# Design review: an antibody Fv against nitrogen regulatory protein P-II

The starting design was a 228-residue antibody Fv set against a mostly helical surface of nitrogen regulatory protein P-II from Novosphingobium. All structures and outcomes here come from a structural model, so they are plausible predictions that no experiment has checked.

Target sequence: MGEGMTTTDAMIEIRAVIRPARLDPLRAALRQIPEFPGMSVIKIDGCSALWVEQSEPGGIKRDLLDYTPKAMVTIVAPESAVEVLIATIHRIAHTGRMGDGLIWTCRVENFIRITTPA

Starting Fv: VH: EVQLLESGGGLVQPGGSLRLSCAASGFDFSTSEMNWVRQAPGKGLEWVSSIGGLLGRIYYADSLKGRFTISRDNSKNTLYLQMNSLRAEDTAVYYCARGPPNSMGIWGQGTLVTVSS VL: QSVLTQPPSASGTPGQRVTISCTGTSSGSVNEDLVSWYQQLPGTAPKLLIYGATRRASGVPNRFSGSKSGTSASLAISGLRSEDFADYYCGTWDSSLKEFVFGGGTRLEIK

Co-folded model of the target and the binder:
Amino acid sequence: MGEGMTTTDAMIEIRAVIRPARLDPLRAALRQIPEFPGMSVIKIDGCSALWVEQSEPGGIKRDLLDYTPKAMVTIVAPESAVEVLIATIHRIAHTGRMGDGLIWTCRVENFIRITTPA
Amino acid sequence: EVQLLESGGGLVQPGGSLRLSCAASGFDFSTSEMNWVRQAPGKGLEWVSSIGGLLGRIYYADSLKGRFTISRDNSKNTLYLQMNSLRAEDTAVYYCARGPPNSMGIWGQGTLVTVSS
Amino acid sequence: QSVLTQPPSASGTPGQRVTISCTGTSSGSVNEDLVSWYQQLPGTAPKLLIYGATRRASGVPNRFSGSKSGTSASLAISGLRSEDFADYYCGTWDSSLKEFVFGGGTRLEIK
Repeated sequence: MGEGMTTTDAMIEIRAVIRPARLDPLRAALRQIPEFPGMSVIKIDGCSALWVEQSEPGGIKRDLLDYTPKAMVTIVAPESAVEVLIATIHRIAHTGRMGDGLIWTCRVENFIRITTPA
Repeated sequence: EVQLLESGGGLVQPGGSLRLSCAASGFDFSTSEMNWVRQAPGKGLEWVSSIGGLLGRIYYADSLKGRFTISRDNSKNTLYLQMNSLRAEDTAVYYCARGPPNSMGIWGQGTLVTVSS
Repeated sequence: QSVLTQPPSASGTPGQRVTISCTGTSSGSVNEDLVSWYQQLPGTAPKLLIYGATRRASGVPNRFSGSKSGTSASLAISGLRSEDFADYYCGTWDSSLKEFVFGGGTRLEIK
């Protein structure tokens, strides 16, 4: 079992869906942050909820036709690091255009490093 | 040119209130973590409080909870510290600092608060 | 509250190397891997020297170095110069108290 409650930081899972082209700049920026514990990346296909009317007179309707490649980044970090990590993701992934992505967090109830002997 | 400029210090009687301001320029204030750190005359540094940029998470030194309130106005690029129920031991130079608490990389020059009858 | 212990003073002569220690002595959750070091010249605001225990802040000469071992962190200053006369503070986040704590400071004298 782990140590006492007071010696374990609250852990937060940060998830972000971003453009794949932003992965390398993001990794470079995150490596400059000592609190950065590493990240996992999952290649995903995103489907925008753009069924809202986008037709214009004489224009081409741009319904959702296909999935768009995206990257999901996952970081599990101490609560004290969450602000700097999220600020970095936002700064690197932001363009101001539709499709920049999402960031959200989840509280981690249990955390174990696999390198720790059982 | 990144700058932080504190203001609002001065002489105040015990039990009084004071609001400090820290004007920020030269960086994206709205996404930056910001801190207040104080230093009593002839003494060491004491961290007071921090506020996050995007999530706005707030932390205080336990000894100051309930008396001091950190806030920010991103439209004015300004950090604030509201100090209530002031005591003589609150006499200090108050610095604002930019960055995560573990790496406060940019500091203002400080503003003096003197709590005395 | 957590206490980070530094020697109250240190001294050296120009050209020498000195080391300033920073040791956690509390029951709190102090992480030596995330210690930062600050220099405060007389009459001025603090300046970040080292963060993440070993990383130099922008513009800091490489004669300043940080290290960590066990429950301690250290700041080493080689090639001492008269302008290194200052107070030096370590600090880190204490996760059990959810606050940042500074050490008591070390006054470095150059003789």

Residues are numbered sequentially along each chain, not by an antibody convention.

In the starting pose, the backbone of heavy-chain G53 through R57, in CDR-H2, hydrogen-bonded to target E83. Heavy-chain E33, L54, L55 and P100 lay along the same helix, between them covering target E83, V84, I86, A87 and H90. Heavy-chain R57 and light-chain K98 formed salt bridges with target E79. Light-chain L34, Y51 and R55 gathered around target P34, while light-chain W93 and S95 met target S80 and D9, respectively.

## 1. Heavy-chain L55->K + light-chain S29->H

This mutant was predicted to destabilize the complex severely. Heavy-chain L55 had rested against target E83 and I86 while its backbone bonded to E83, and light-chain S29, in CDR-L1, had only grazed target T6. No reliable pose emerged. Putting a charge beside the target's isoleucine may have been costly, although this pair could not separate the two mutations.

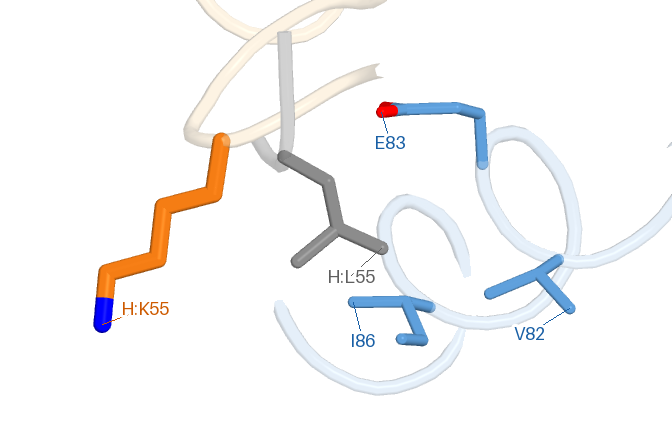
Heavy-chain L55->K laid onto the earlier pose near target V82, E83 and I86, with the old side chain gray, the new one orange and target residues blue. Each close-up shows one of several predicted models, with close polar atoms joined by dashes; the text counts only contacts that most of the models share.

## 2. Heavy-chain E33->I

The prediction for this CDR-H1 mutation was strongly deleterious. The glutamate had packed against target E83, and with isoleucine the model could not place the Fv with confidence. Removing one of two neighboring acids might sound helpful, but the glutamate's shape or polarity may have supported the surrounding loops.

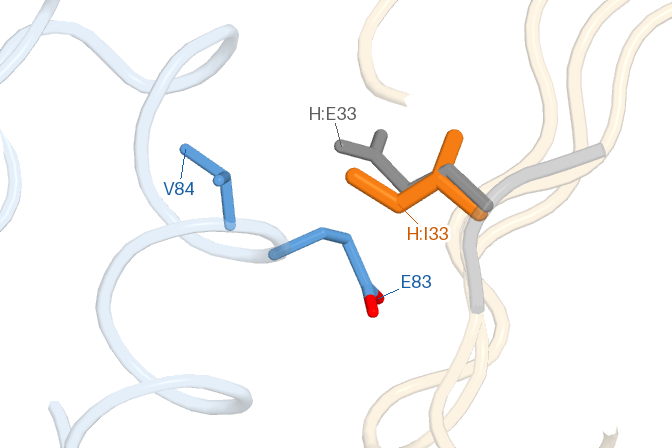
Heavy-chain E33->I beside target E83 and V84.

## 3. Heavy-chain S103->G

Glycine here was predicted to be highly destabilizing. The serine, in CDR-H3, had made no persistent contact with the target, so lost contacts did not explain why the pose became uncertain. Glycine allows more backbone conformations and may have loosened the loop.

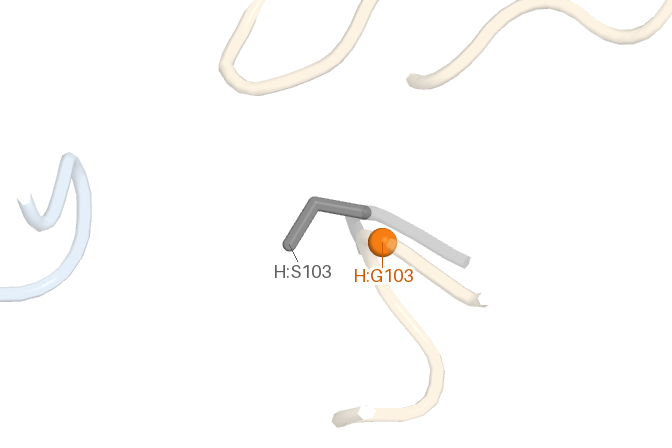
Heavy-chain S103->G, with no target residue close enough to draw.

## 4. Heavy-chain L55->K

Alone, this mutation was predicted to be severely deleterious. The leucine's packing against target E83 and I86 gave way to an unsettled pose, so lysine was enough to account for the first mutant's result. It could in principle pair with the target's glutamate, but a compact nonpolar side chain apparently mattered more than complementary charge.

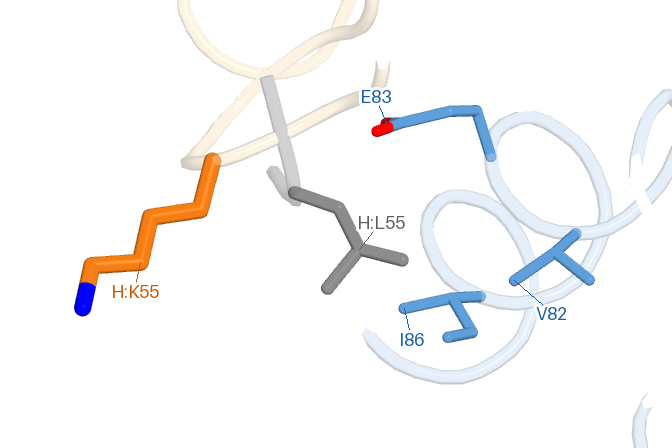
Heavy-chain L55->K overlaid on the earlier pose, with target V82, E83 and I86.

## 5. Heavy-chain R57->Y + Y59->K

These CDR-H2 mutations were predicted to destabilize the complex. Heavy-chain R57 had formed a salt bridge with target E79 and met target E83 through both backbone and packing, while heavy-chain Y59 had only brushed E79. The mutant had no dependable pose. Moving the positive charge along the loop apparently did not replace the arginine's role, though either mutation could have contributed.

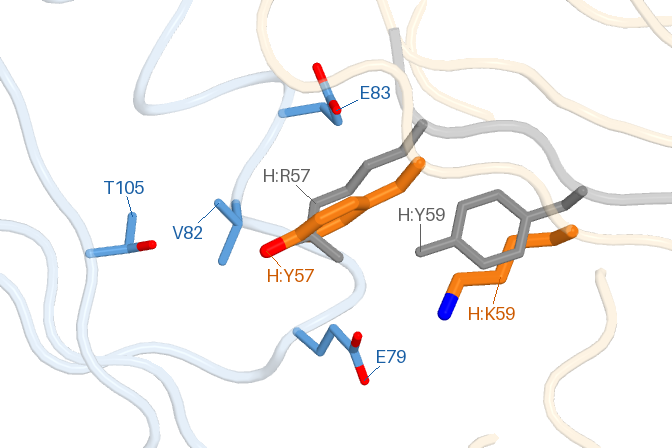
Heavy-chain R57->Y + Y59->K with target E79, V82, E83 and T105.

## 6. Heavy-chain N102->R + light-chain R55->K

A large destabilization was predicted for this pair. Heavy-chain N102, in CDR-H3, had lightly touched target E35. Light-chain R55, in CDR-L2, had hydrogen-bonded to the backbone of target R31 and Q32 and leaned on P34. The mutant's placement was unresolved. Lysine offers fewer hydrogen-bond donors than arginine, and the new arginine may have crowded CDR-H3, but neither effect was isolated.

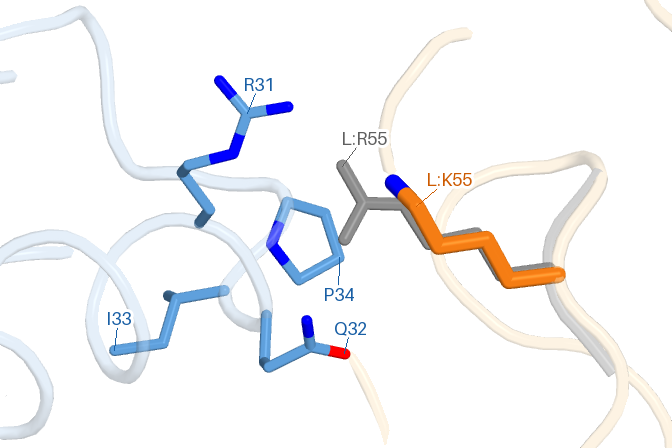
Light-chain R55->K laid onto the earlier pose near target R31, Q32, I33 and P34.

## 7. Heavy-chain L55->H + light-chain G52->M

Together these were predicted to be strongly deleterious. Light-chain G52, in CDR-L2, had sat at the fringe of target P34, and heavy-chain L55 against target E83 and I86. No convincing pose remained. A polar ring may have been a poor substitute for leucine, or methionine may have needed room that glycine did not.

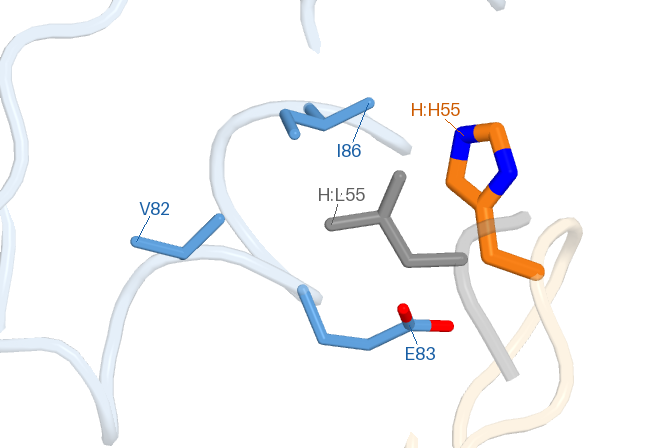
Heavy-chain L55->H beside target V82, E83 and I86.

## 8. Heavy-chain L54->M + light-chain R55->T

This mutant was predicted to be about neutral, and the starting design remained the current lead. Heavy-chain M54 kept the leucine's backbone bond to target E83 and its packing on I86, A87 and H90, as suits another flexible nonpolar residue. Light-chain T55 lost the arginine's contacts with target R31, Q32 and P34. Those contacts therefore seemed dispensable, unless methionine offset their loss. This also shifted suspicion in mutant 6 toward heavy-chain N102->R.

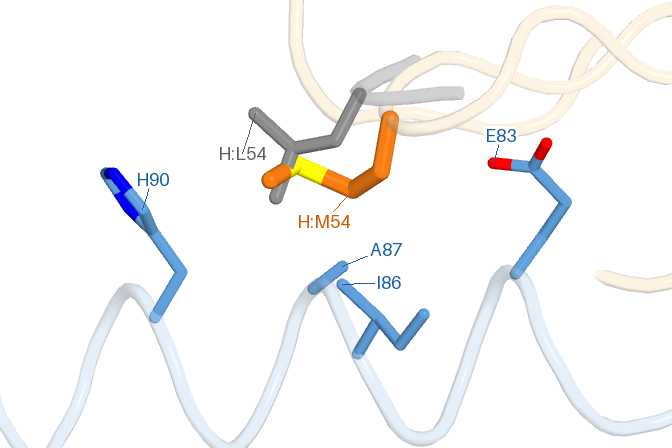
Heavy-chain L54->M with target E83, I86, A87 and H90.

## 9. Heavy-chain P101->Y

Tyrosine at this CDR-H3 position was predicted to be deleterious. The proline had no lasting contact with the target, yet the mutant could not be placed reliably. The contacts offered no explanation, but proline's rigidity may have helped position heavy-chain P100 against target V84.

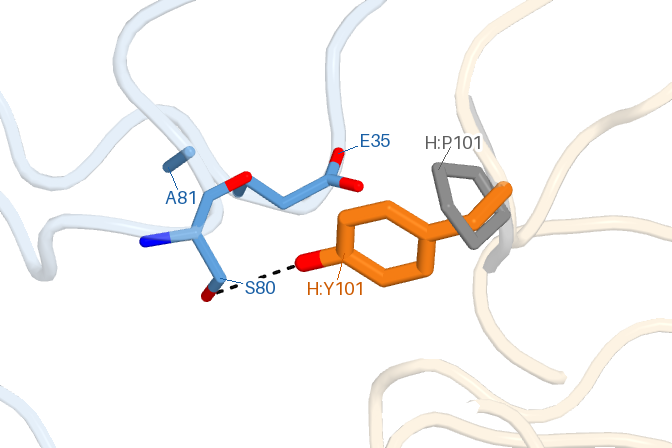
Heavy-chain P101->Y near target E35, S80 and A81.

## 10. Heavy-chain E33->L + light-chain L34->R

The complex was predicted to be greatly destabilized by this combination. Heavy-chain E33 had lain against target E83, and light-chain L34, in CDR-L1, against target P34 and E35. The new pose was uncertain. The heavy-chain mutation resembled the earlier isoleucine and may have sufficed, so little could be concluded about the light-chain arginine.

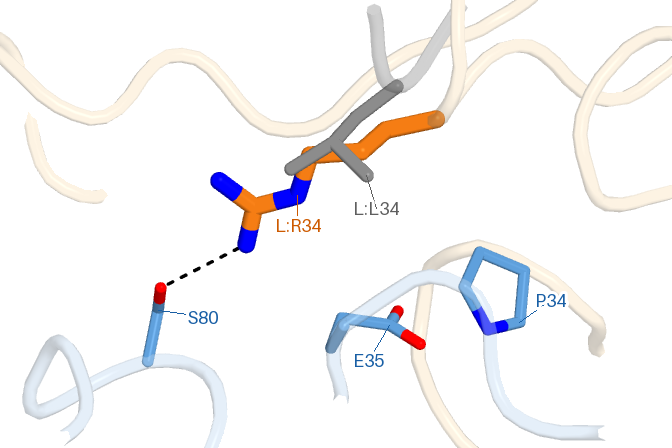
Light-chain L34->R beside target P34, E35 and S80.

## 11. Heavy-chain T31->D + L55->P

This pair was predicted to be severely deleterious. Heavy-chain T31, in CDR-H1, had made only glancing contact with target A87, whereas heavy-chain L55 had both packed on the helix and bonded to target E83. The model found no trustworthy pose. Proline lacks a backbone NH and probably disturbed the loop's hold on that glutamate, though the aspartate's share was unknown.

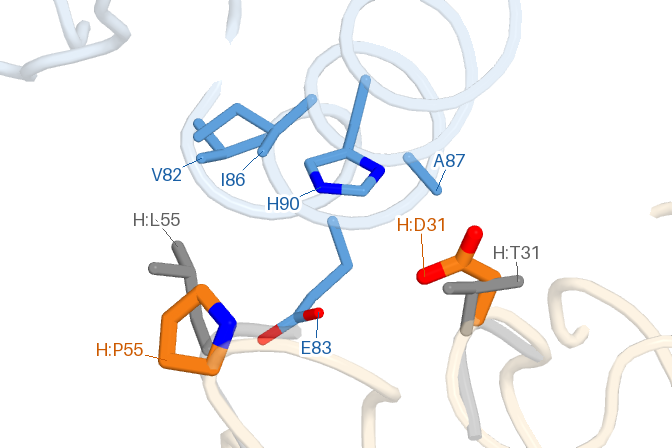
Heavy-chain L55->P + T31->D overlaid on the earlier pose, with target V82, E83, I86, A87 and H90.

## 12. Heavy-chain S103->R + light-chain L34->F

These mutations were predicted to stabilize the complex, and the mutant became the current lead. Where serine had made no steady contact, heavy-chain R103 hydrogen-bonded to the backbone of target Q32. Light-chain F34 kept the leucine's packing on target P34 and E35, and unchanged heavy-chain N102 gained a hydrogen bond to E35. Arginine's reach and an aromatic face against proline were both plausible advantages, but neither was tested alone.

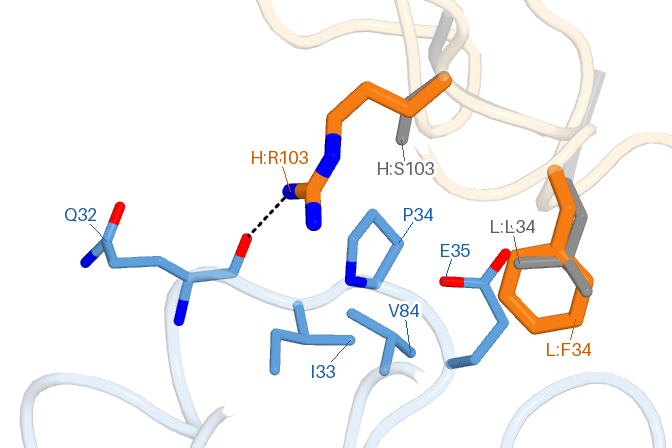
Light-chain L34->F + heavy-chain S103->R with target Q32, I33, P34, E35 and V84.

## 13. Heavy-chain L55->F + R103->Y

Relative to the current lead, this mutant was predicted to be highly destabilizing. It replaced both the leucine against target E83 and I86 and the arginine bonded to target Q32, and it yielded no credible pose. Phenylalanine preserved nonpolar character but may have been too bulky, while tyrosine may have been unable to reproduce the arginine's bond.

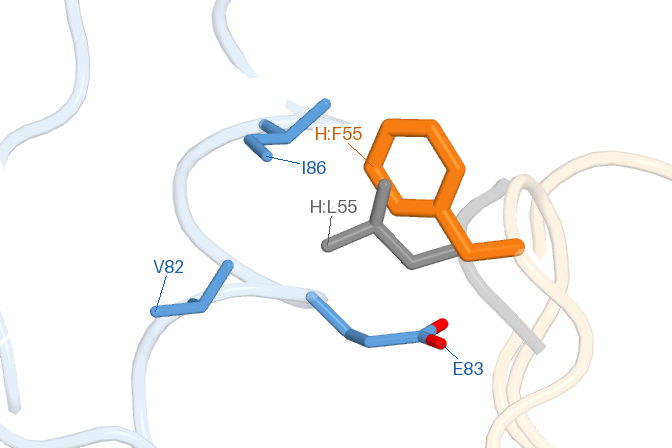
Heavy-chain L55->F near target V82, E83 and I86.

## 14. Heavy-chain E33->Y + light-chain Y51->F

The predicted effect was again strongly deleterious. Heavy-chain E33 had contacted target E83, and light-chain Y51, a framework residue, had rested on target P34. The mutant's pose was indeterminate. The light-chain mutation removed only a hydroxyl, making the heavy-chain one the likelier cause, consistent with the other losses of this glutamate.

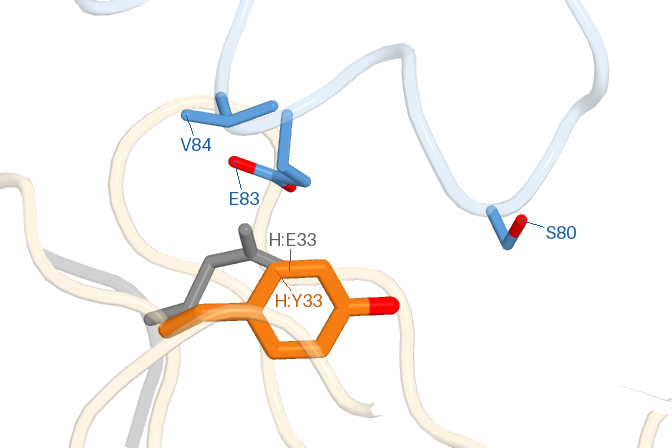
Heavy-chain E33->Y beside target S80, E83 and V84.

## 15. Heavy-chain T31->Y + light-chain L97->R

This pair was predicted to be beneficial and joined the mutations from mutant 12 in the current lead. Threonine had only skimmed target A87, but heavy-chain Y31 packed along A87, H90 and R91 and hydrogen-bonded to H90. A broad ring with a polar tip suited this mixed stretch of helix. Light-chain position 97, in CDR-L3, had no steady target contact before or after. The contacts pointed to tyrosine, although a contribution from arginine could not be excluded.

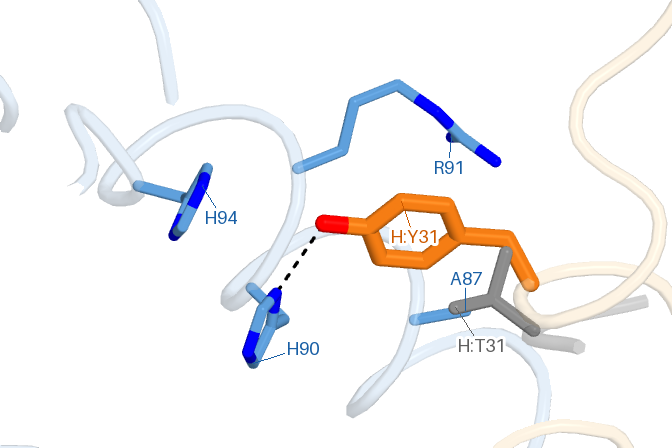
Heavy-chain T31->Y with target A87, H90, R91 and H94.

## 16. Heavy-chain L55->H

Histidine alone was predicted to destabilize the complex severely. The leucine's contacts with target E83 and I86 were once more replaced by an unreliable pose, suggesting that histidine could also explain mutant 7. Every substitution tried here was consistent with a site fitted closely to leucine's shape and nonpolar character.

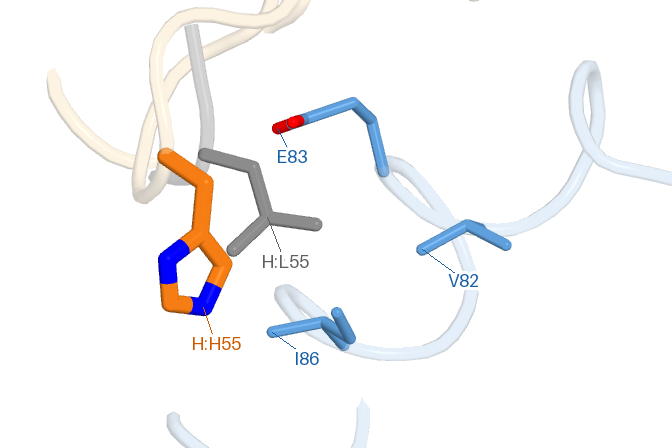
Heavy-chain L55->H next to target V82, E83 and I86.

## 17. Light-chain E32->M

This CDR-L1 mutation was predicted to stabilize the complex and was carried forward. Neither glutamate nor methionine made persistent contact with the target, so the contacts did not explain the gain. Removing a negative charge may have eased repulsion from the target's acidic surface.

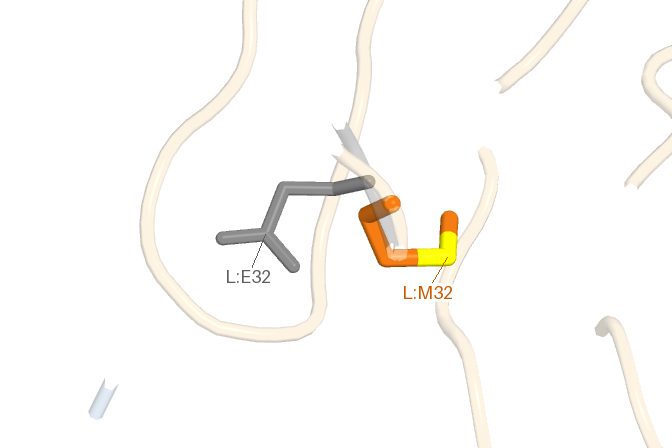
Light-chain E32->M, with no target residue near enough to show.

## The final design and what the target wants

Mutant 17 was the best design overall, carrying heavy-chain T31->Y + S103->R and light-chain E32->M + L34->F + L97->R. Its complex was predicted to be far more stable than the starting one, though the modelled interface was only moderately confident.

Final Fv: VH: EVQLLESGGGLVQPGGSLRLSCAASGFDFSYSEMNWVRQAPGKGLEWVSSIGGLLGRIYYADSLKGRFTISRDNSKNTLYLQMNSLRAEDTAVYYCARGPPNRMGIWGQGTLVTVSS VL: QSVLTQPPSASGTPGQRVTISCTGTSSGSVNMDFVSWYQQLPGTAPKLLIYGATRRASGVPNRFSGSKSGTSASLAISGLRSEDFADYYCGTWDSSRKEFVFGGGTRLEIK

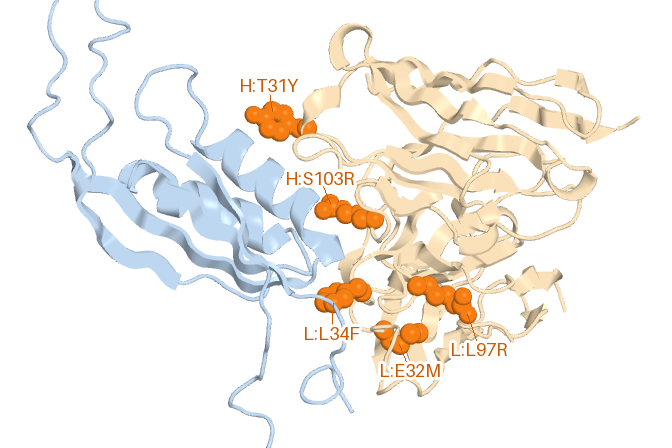
The whole final complex, with the target pale blue, the binder pale orange and side chains that differ from the start as orange spheres.

The predictions favor a binder anchored on target E83 by the backbone of heavy-chain residues 53 to 57. They favor leucine at heavy-chain 55, leucine or methionine at 54, and glutamate at 33. Target E79 is best served by keeping the positive charges of heavy-chain R57 and light-chain K98, along with heavy-chain Y59, which hydrogen-bonded to it in the final model.

Around that core, the predictions favor tyrosine at heavy-chain 31 against target A87, H90 and R91, and nonpolar packing on target P34 from light-chain F34 and Y51. Hydrogen-bond donors at heavy-chain 102 and 103 suit target E35 and the Q32 backbone. Much of this support came from paired mutations, whereas methionine at light-chain 32 was favored on its own.

The predictions argue against charged, aromatic or proline residues at heavy-chain 55 and against hydrophobic replacements for heavy-chain E33. They also disfavor tyrosine at heavy-chain 101 and glycine at 103, where residues that made no steady target contact still appeared to matter.